Mutating a minibinder against the Copine-F C2 domain

Our target is the C2 domain of Copine-F from Dictyostelium discoideum: ITGKIEITAEEIYETGHNIILQLKGTKLDKKDLFSSDPYFKIYKSSPSGNSIVFESSVIKNNINPIFDPIVIRLQELNGGCMFRELTFEFWDHNDIVDDELIGSFRTNTDEILSGIIKEFPIIN

We start from this minibinder: QIRRFDFPSSLNQPLLLSGGSGNPGPYRVISRELIGDDPDSPRYRYEAEQVSPEEYERLRRELEAQQ

Predicted starting complex, target first:
């Protein structure tokens, strides 16, 4: 069973060059848990390694989350390069033990904007 | 500050629109209008007002309490 992420994205120009992203997850759980408190992180690639761009709030007890839409300046998201590699990581938050990675995928801004809704399988 | 944008998805209400580090925001949506004539590809026009981080967290907690 493989989880997936749908991304709906739109460019916004009213106050500079920005992108709005809404992520929706399906089956964001670890194989043997049936539940999770998911959140996600976005990294962009750079010569010195990956740099964090965004970290979401945690959604409690929901393996099919609809995350709050986010607005990001394109300069911050991809450094002005629409083909810069982005890594999306999805984590299960735990109060007592360490958080666990549910899965991830890699993409770029050009791919995200290539359709109204883009789907990405989560790889672990 | 008021931000206006179009988006192909109906965003949850009350809508919370989060900004990243160094970005404008956070926001709450104050209006939504269905635009266009294509029922297979609906688009919505939004107005959202910037709120403080504290107000955003309050609104988020209220939304979560409704569920």
């Amino acid at each position: 069973i493989t989880g997936k992420i749908e991304i709906t994205a739109e460019e916004i120009y009213e106050t500079g060059h920005n992108i709005i992203l809404q992520l929706k997850g399906t089956k964001l759980d670890k194989k043997d848990l049936f539940s999770s408190d998911p959140y996600f992180k976005i990294y962009k690639s750079s010569p010195s390694g990956n740099s964090i761009v965004f970290e979401s709030s945690v959604i409690k007890n929901n393996i099919n989350p609809i995350f709050d839409p986010i607005v990001i300046r394109l300069q911050e998201l991809n450094g002005g390069c629409m083909f810069r590699e982005l890594t999306f990581e999805f984590w299960d938050h735990n109060d007592i033990v360490d958080d666990e990675l549910i899965g991830s995928f890699r993409t770029n801004t050009d791919e995200i904007l290539s359709g109204i809704i883009k789907e990405f399988p989560i790889i672990n | 500050q008021i931000r206006r944008f179009d988006f192909p998805s109906s965003l949850n209400q009350p809508l919370l629109l989060s900004g990243g580090s160094g970005n404008p925001g956070p926001y709450r949506v104050i209006s939504r209008e269905l635009i266009g004539d294509d029922p297979d590809s609906p688009r919505y026009r939004y107005e959202a007002e910037q709120v403080s981080p504290e107000e955003y967290e309050r609104l988020r907690r209220e939304l979560e309490a409704q569920q």

Every structure and every change in binding we discuss is a computed prediction, not a measurement.

1. Carrying Arg4 to Trp and Gly22 to Gln, the binder forms a complex predicted to be less stable than the starting one. Originally, Arg4 makes a salt bridge with the target's Glu14, and the Gly22 backbone hydrogen-bonds to the target's Arg73. The variant cannot be placed reliably, so we cannot tell which mutation matters. We keep the starting design.

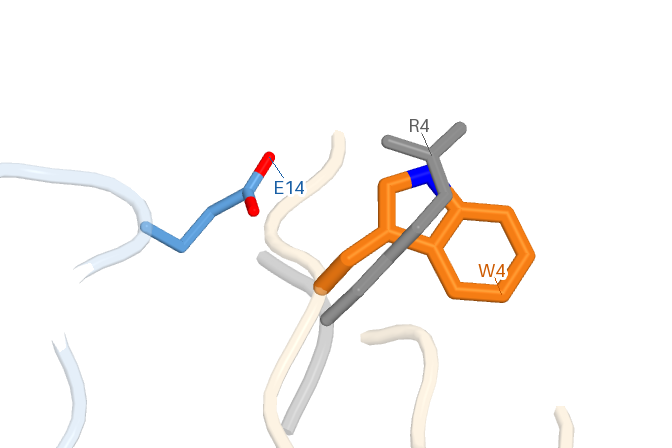
Binder Arg4 to Trp beside target Glu14, with the old side chain in gray, the new one in orange and the target's residues in blue. These views use one predicted model apiece and draw its polar contacts as dashes; the discussion ignores those that don't recur across predictions.

2. With Gly20 to Val and Arg43 to His, predicted affinity is far lower than that of the best design so far. Gly20 only grazes the target's Phe54 and Val71, while Arg43 pairs with its Glu10. Histidine, shorter and mostly neutral, would probably replace that salt bridge poorly, but we have no dependable pose to check. Both mutations are dropped.

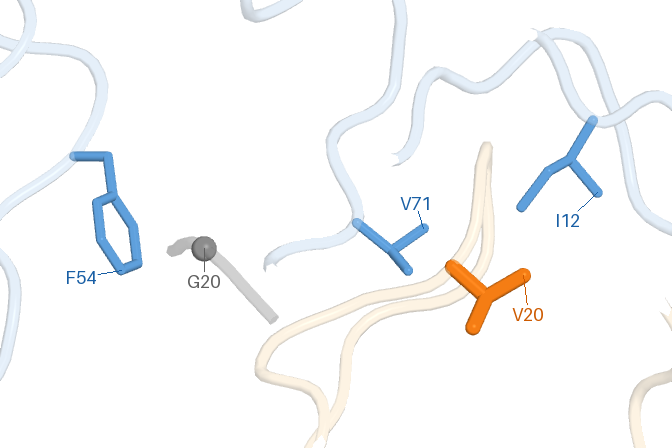
Binder Gly20 to Val, laid onto the earlier design's pose, near target Ile12, Phe54 and Val71.

3. Next comes Ser9 to Glu, and its computed consequence for complex formation is a gain. Serine's hydrogen bond to the target's Gln22 goes, and the glutamate finds no lasting partner. Binder Pro24 settles against target Val71, while binder Leu15 and Leu17 lose some packing. These contacts do not explain the gain. We carry Glu9 forward.

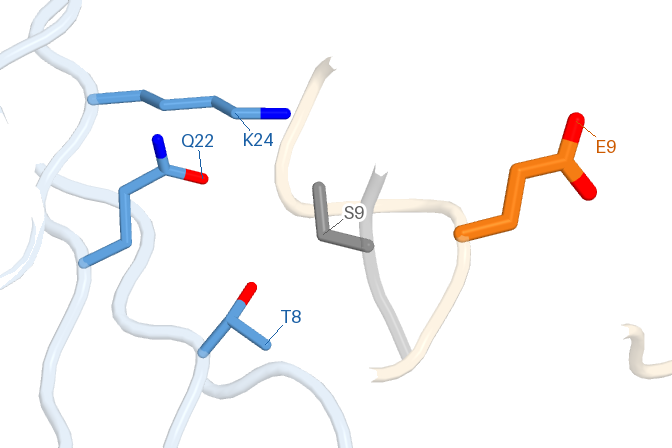
Binder Ser9 to Glu, with target Thr8, Gln22 and Lys24.

4. If the binder acquires Asn23 to Glu and Tyr56 to Arg, we expect a less stable complex. Asn23 rests against the target's Ile72 and Glu76 and hydrogen-bonds to its Arg73 backbone; glutamate trades this for a salt bridge with Arg73. The target's Asp68, meanwhile, loses both its hydrogen bond from Tyr56 and its salt bridge with binder Arg60. The new charge pair apparently cannot compensate, and we keep neither mutation.

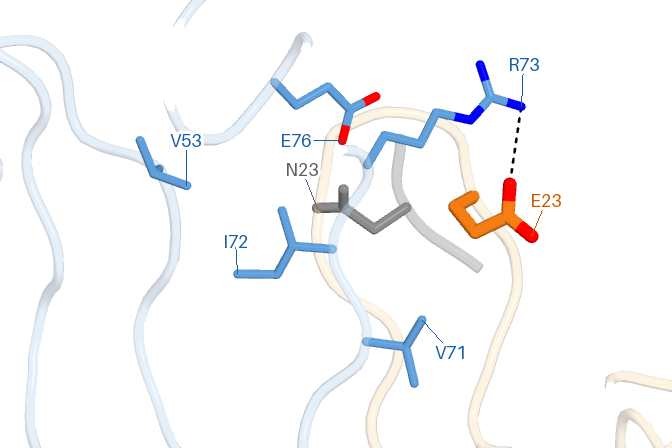
Binder Asn23 to Glu, with target Ile72, Arg73 and Glu76.

5. Modeling suggests that, upon Gly22 to Pro and Asp37 to Glu, the binder loses a great deal of affinity. Beforehand, the Gly22 backbone bonds to target Arg73, and Asp37 has no regular partner on the target. Proline restricts the backbone and may distort the loop, though no trustworthy pose emerges to show it. We discard the pair.

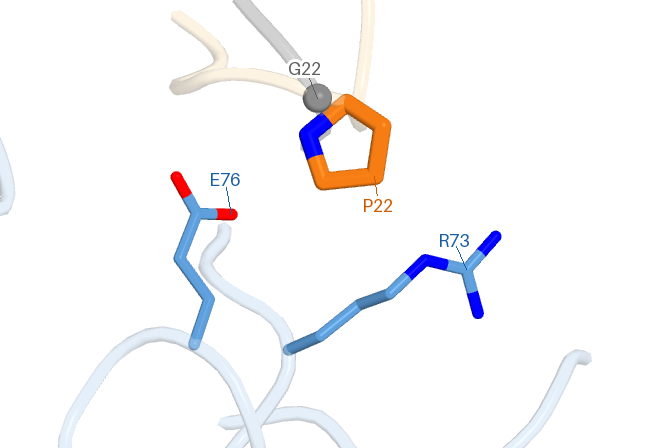
Binder Gly22 to Pro, near target Arg73 and Glu76.

6. Leu16 to His with Tyr56 to His is expected to weaken the complex greatly. Leu16 only brushes target Pro69, whereas Tyr56 hydrogen-bonds to target Asp68. Histidine may be too short to keep that bond, but the variant's placement is uncertain and either mutation could be responsible. The best design so far stands.

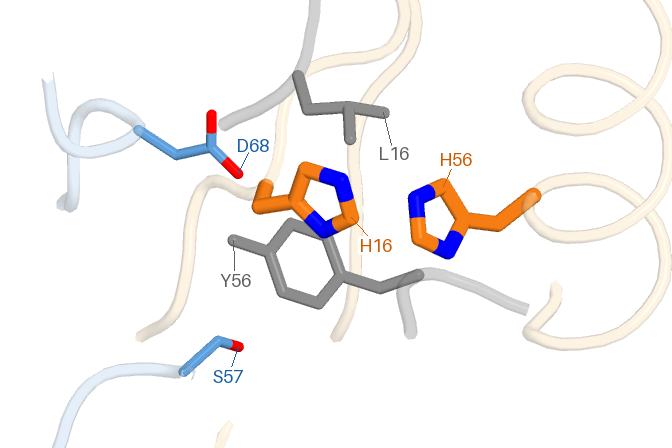
Binder Leu16 to His and Tyr56 to His, with target Ser57 and Asp68.

7. With the binder carrying Leu17 to Val and Leu34 to Arg, the modeled complex appears more stable. Where Leu17 merely skims target Pro69, Val17 nestles against the target's Phe54, Asp68 and Ile70 and pairs backbone to backbone with its Pro69 and Val71. Binder Gln13 also bonds to the backbone of target Ile66. Valine's preference for strands may help in this setting, although Arg34, without a steady contact, could contribute indirectly. We keep both.

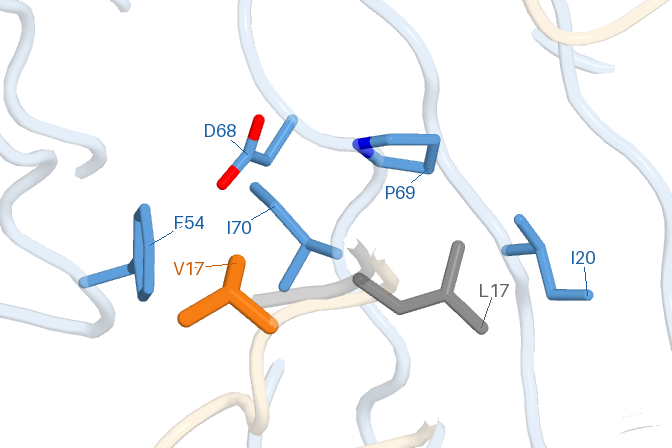
Binder Leu17 to Val, with target Phe54, Asp68, Pro69 and Ile70.

8. For Asn23 to Glu with Pro24 to Ser, predicted affinity is far lower. Glu23 gives up asparagine's packing and hydrogen bond and hardly reaches target Arg73, while Ser24 loses proline's hold on target Val71 and Ile72. A salt bridge between binder Arg4 and target Glu14 returns, but seemingly cannot make up for the loosened loop. Neither mutation stays.

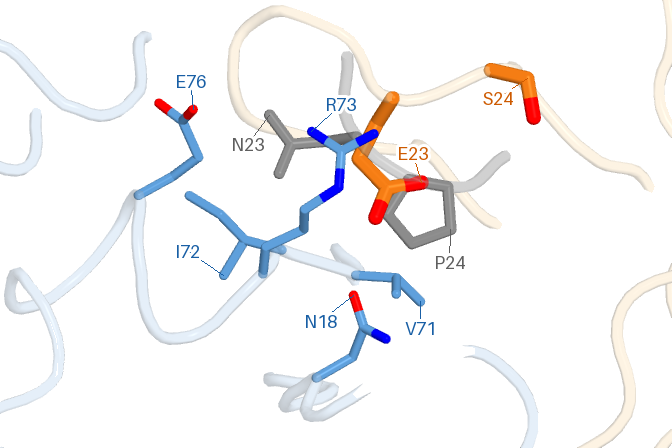
Binder Asn23 to Glu and Pro24 to Ser, with target Val71, Ile72, Arg73 and Glu76.

9. Now take Pro8 to Asn with Ser21 to Ala: the computed consequence for binding is a loss. Pro8 lies against the target's Thr8 and Ile116, and asparagine keeps only Ile116. Binder position 21 has no lasting contact either way, and binder Val17 leaves target Ile70. Thinner packing may be the cause, but we cannot separate the mutations. We set this variant aside.

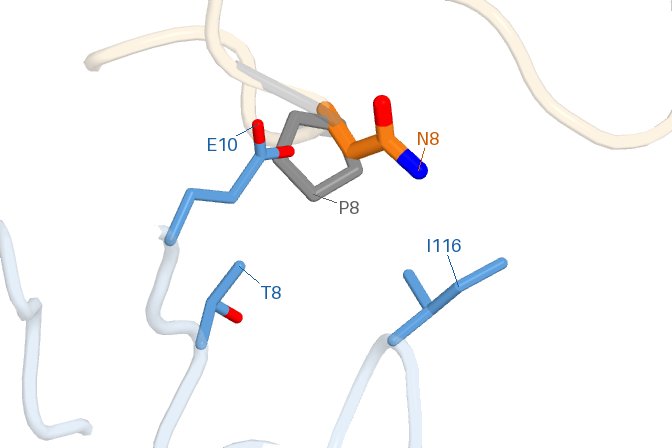
Binder Pro8 to Asn, with target Thr8, Glu10 and Ile116.

10. If the binder takes on Val17 to Pro and Asn23 to Asp, the complex is predicted to be less stable. Pro17 still meets target Ile70, but the backbone pairing with target Pro69 and Val71 disappears, plausibly because proline has no amide hydrogen and fits strands poorly. Asp23 loses asparagine's bond to the backbone of target Arg73. We keep neither.

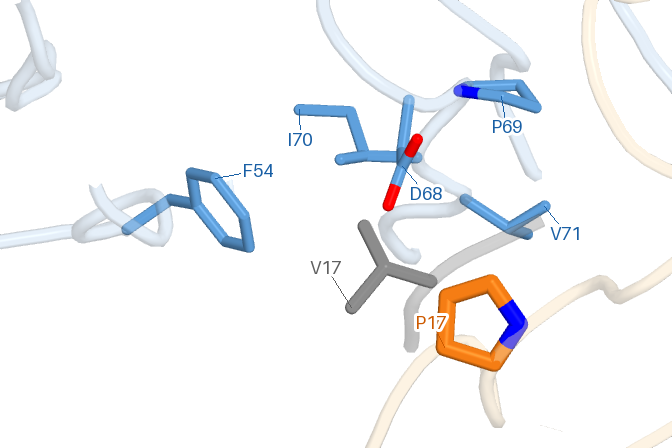
Binder Val17 to Pro, with target Pro69, Ile70 and Val71.

11. Modeling suggests that, upon Asn23 to Tyr and Arg43 to Gln, affinity falls sharply. Tyrosine lies against the target's Asn18, Val71 and Arg73, but lacks asparagine's hydrogen bond to the backbone. Neutral Gln43 gives up the salt bridge with target Glu10. New packing seems a poor exchange for these polar links, and the best design so far is unchanged.

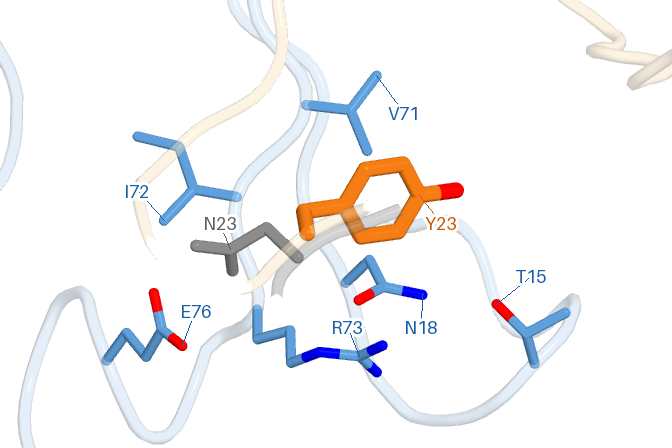
Binder Asn23 to Tyr, with target Asn18, Val71, Ile72 and Arg73.

12. Arg4 to Met with Arg60 to Lys is expected to weaken the complex. Binder position 4 is at the fringe of the interface before and after. Lys60 preserves the salt bridge with target Asp68 and adds a hydrogen bond to target Ser57, while binder Gln13 lets go of target Ile66. The contacts offer no clear explanation. Both mutations are dropped.

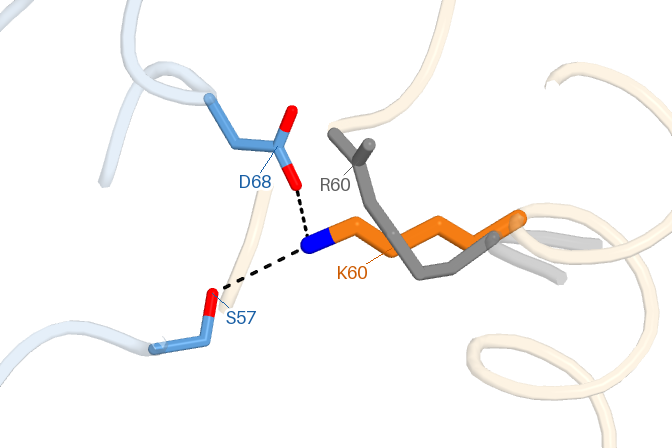
Binder Arg60 to Lys, with target Ser57 and Asp68.

13. Carrying Pro8 to Asn and Glu9 to Ser, the binder forms a complex that appears more stable in the prediction. The pose shifts. Position 8 swaps packing against target Thr8 and Ile116 for a backbone hydrogen bond to target Glu10. Ser9 surrenders the contacts glutamate has by now acquired, including a salt bridge with target Lys24. Binder Phe7 gains target Pro69, and binder Leu11 gains target Thr8 and Gln22. Recalling steps 3 and 9, we can infer that these mutations depend on their context. Both go forward.

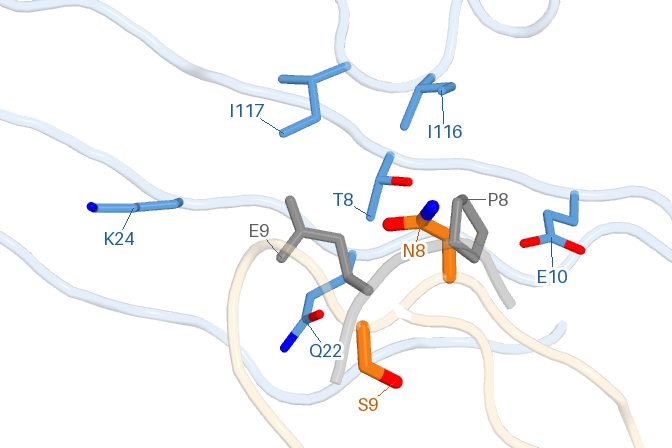
Binder Pro8 to Asn and Glu9 to Ser, with target Thr8, Glu10, Gln22 and Lys24.

14. The Phe7 to Ser variant has lower predicted affinity than the best design so far. The phenyl ring spans the target's Thr8, Glu10, Ile20, Gln22 and Pro69. Serine offers only a hydrogen bond to that Glu10, the binder shifts, and its Leu11 changes partners. This lone mutation suggests that a small polar group cannot replace the ring's broad surface. Phe7 stays.

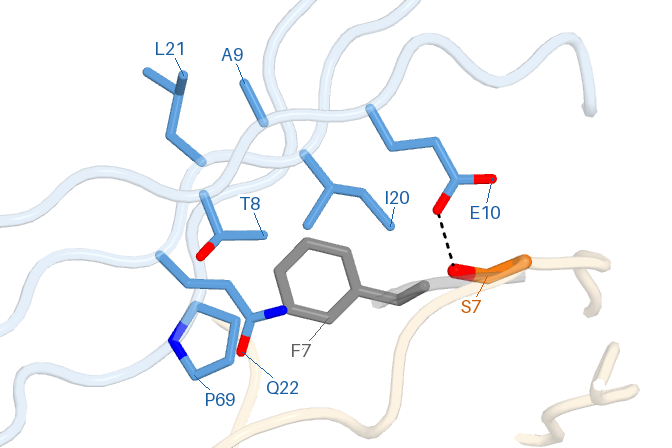
Binder Phe7 to Ser, with target Thr8, Glu10, Ile20, Gln22 and Pro69.

15. Then comes Phe7 to Ala, and the computed consequence for complex formation is a large loss. Of the patch the ring covers, alanine scarcely reaches even target Glu10. Binder Leu11 slips off target Thr8 and Lys24, and binder Asp6 comes near the like-charged target Glu14. Alanine supplies neither bulk nor a side-chain hydrogen bond, which may explain the size of the drop. Again we keep Phe7.

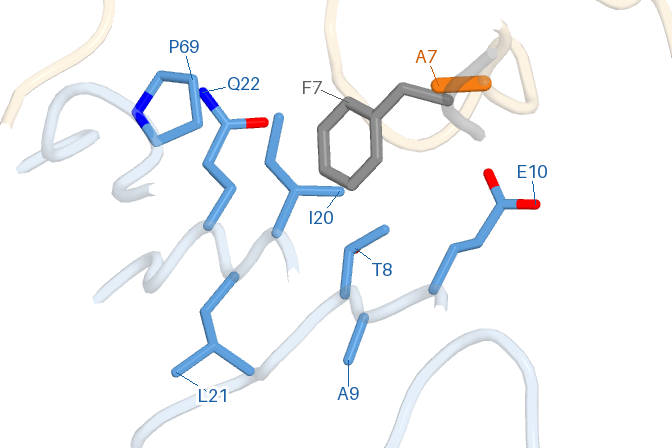
Binder Phe7 to Ala, with target Thr8, Glu10, Ile20, Gln22 and Pro69.

16. Assuming the binder acquires Leu11 to Pro and Tyr56 to Phe, we expect a much less stable complex. Leucine lies across the target's Thr8, Gln22 and Lys24, whereas proline just grazes Gln22. Phenylalanine lacks the hydroxyl that bonds to target Asp68. The pose shifts, and the binder's helix also loses hydrogen bonds to target Ser57 and Val58. Either site could account for the result, so neither gets sole blame. Both mutations go.

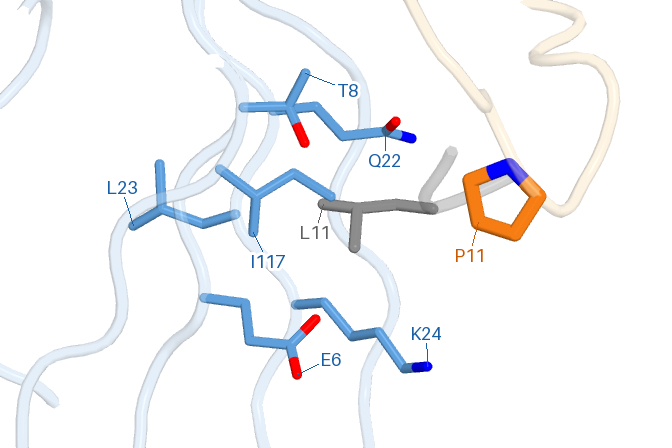
Binder Leu11 to Pro, with target Glu6, Thr8, Gln22 and Lys24.

17. Modeling suggests that, upon Val17 to Leu and Gly36 to Ser, the binder gains affinity. In the current pose, Val17 only brushes target Pro69 and Val71, and the longer leucine sits against Pro69. Binder position 36 has no steady contact before or after. Binder Asn8, Asn23 and Pro24 pick up target Gln22, Glu76 and Asn18, respectively, while binder Phe5 and Phe7 lose some packing. Given step 7, the preference at position 17 may depend on the pose, though neither step isolates it. We keep both mutations.

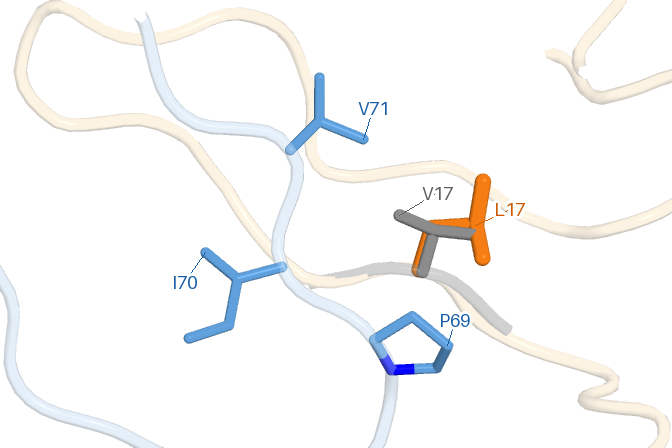
Binder Val17 to Leu, with target Pro69, Ile70 and Val71.

18. Arg60 to Lys, on its own, is expected to weaken the complex. Lysine retains the salt bridge with target Asp68 and adds packing against target Ser57, so the contacts do not explain the loss. Perhaps arginine's flat guanidinium group engages the carboxylate better, which would also fit step 12. Arg60 stays.

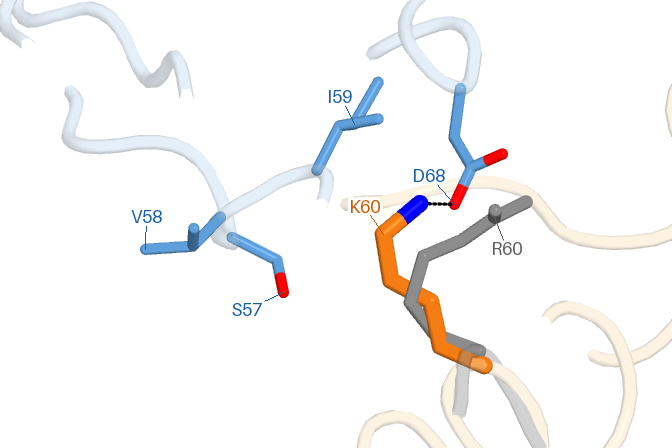
Binder Arg60 to Lys, with target Ser57, Val58, Ile59 and Asp68.

The best design overall is the one from step 17: QIRRFDFNSSLNQPLLLSGGSGNPGPYRVISRERISDDPDSPRYRYEAEQVSPEEYERLRRELEAQQ

It is predicted to bind far better than the starting design, with a confidently modeled interface. Because positions 9 and 17 return to their original residues, the net mutations are Pro8 to Asn, Leu34 to Arg and Gly36 to Ser. Only Asn8 steadily contacts the target, and none is tested alone.

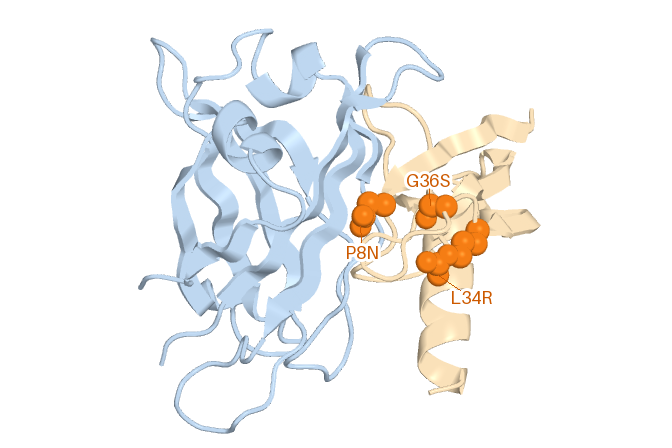
The whole final complex, with the target in pale blue, the binder in pale orange and the side chains that differ from the start as orange spheres.

So what does this target want from a binder? The predictions favor a large hydrophobic side chain, here phenylalanine, at position 7, over the target's Ile20, Gln22 and Pro69. Nearby, they favor leucine at 11 against the target's Thr8, Gln22 and Lys24, in a pose where the Asn8 backbone bonds to target Glu10 and Gln22. The binder's second strand pairs with the backbone of target Pro69 and Val71 through Ser18, with leucine or valine acceptable at 17 depending on context. In the following loop, the favored residues are Asn23, which bonds to the backbone of target Arg73, and Pro24, which covers target Val71. The target's acidic residues are best met by binder Arg43 at Glu10, and by binder Tyr56 and Arg60 at Asp68.

The clearest things to avoid, because single mutations show them, are shrinking Phe7 and replacing Arg60 with lysine. With less certainty, since the mutations come in pairs, the predictions also disfavor proline at binder positions 11, 17 or 22, replacing Asn23, removing the charge of Arg43, and giving up the hydroxyl of Tyr56.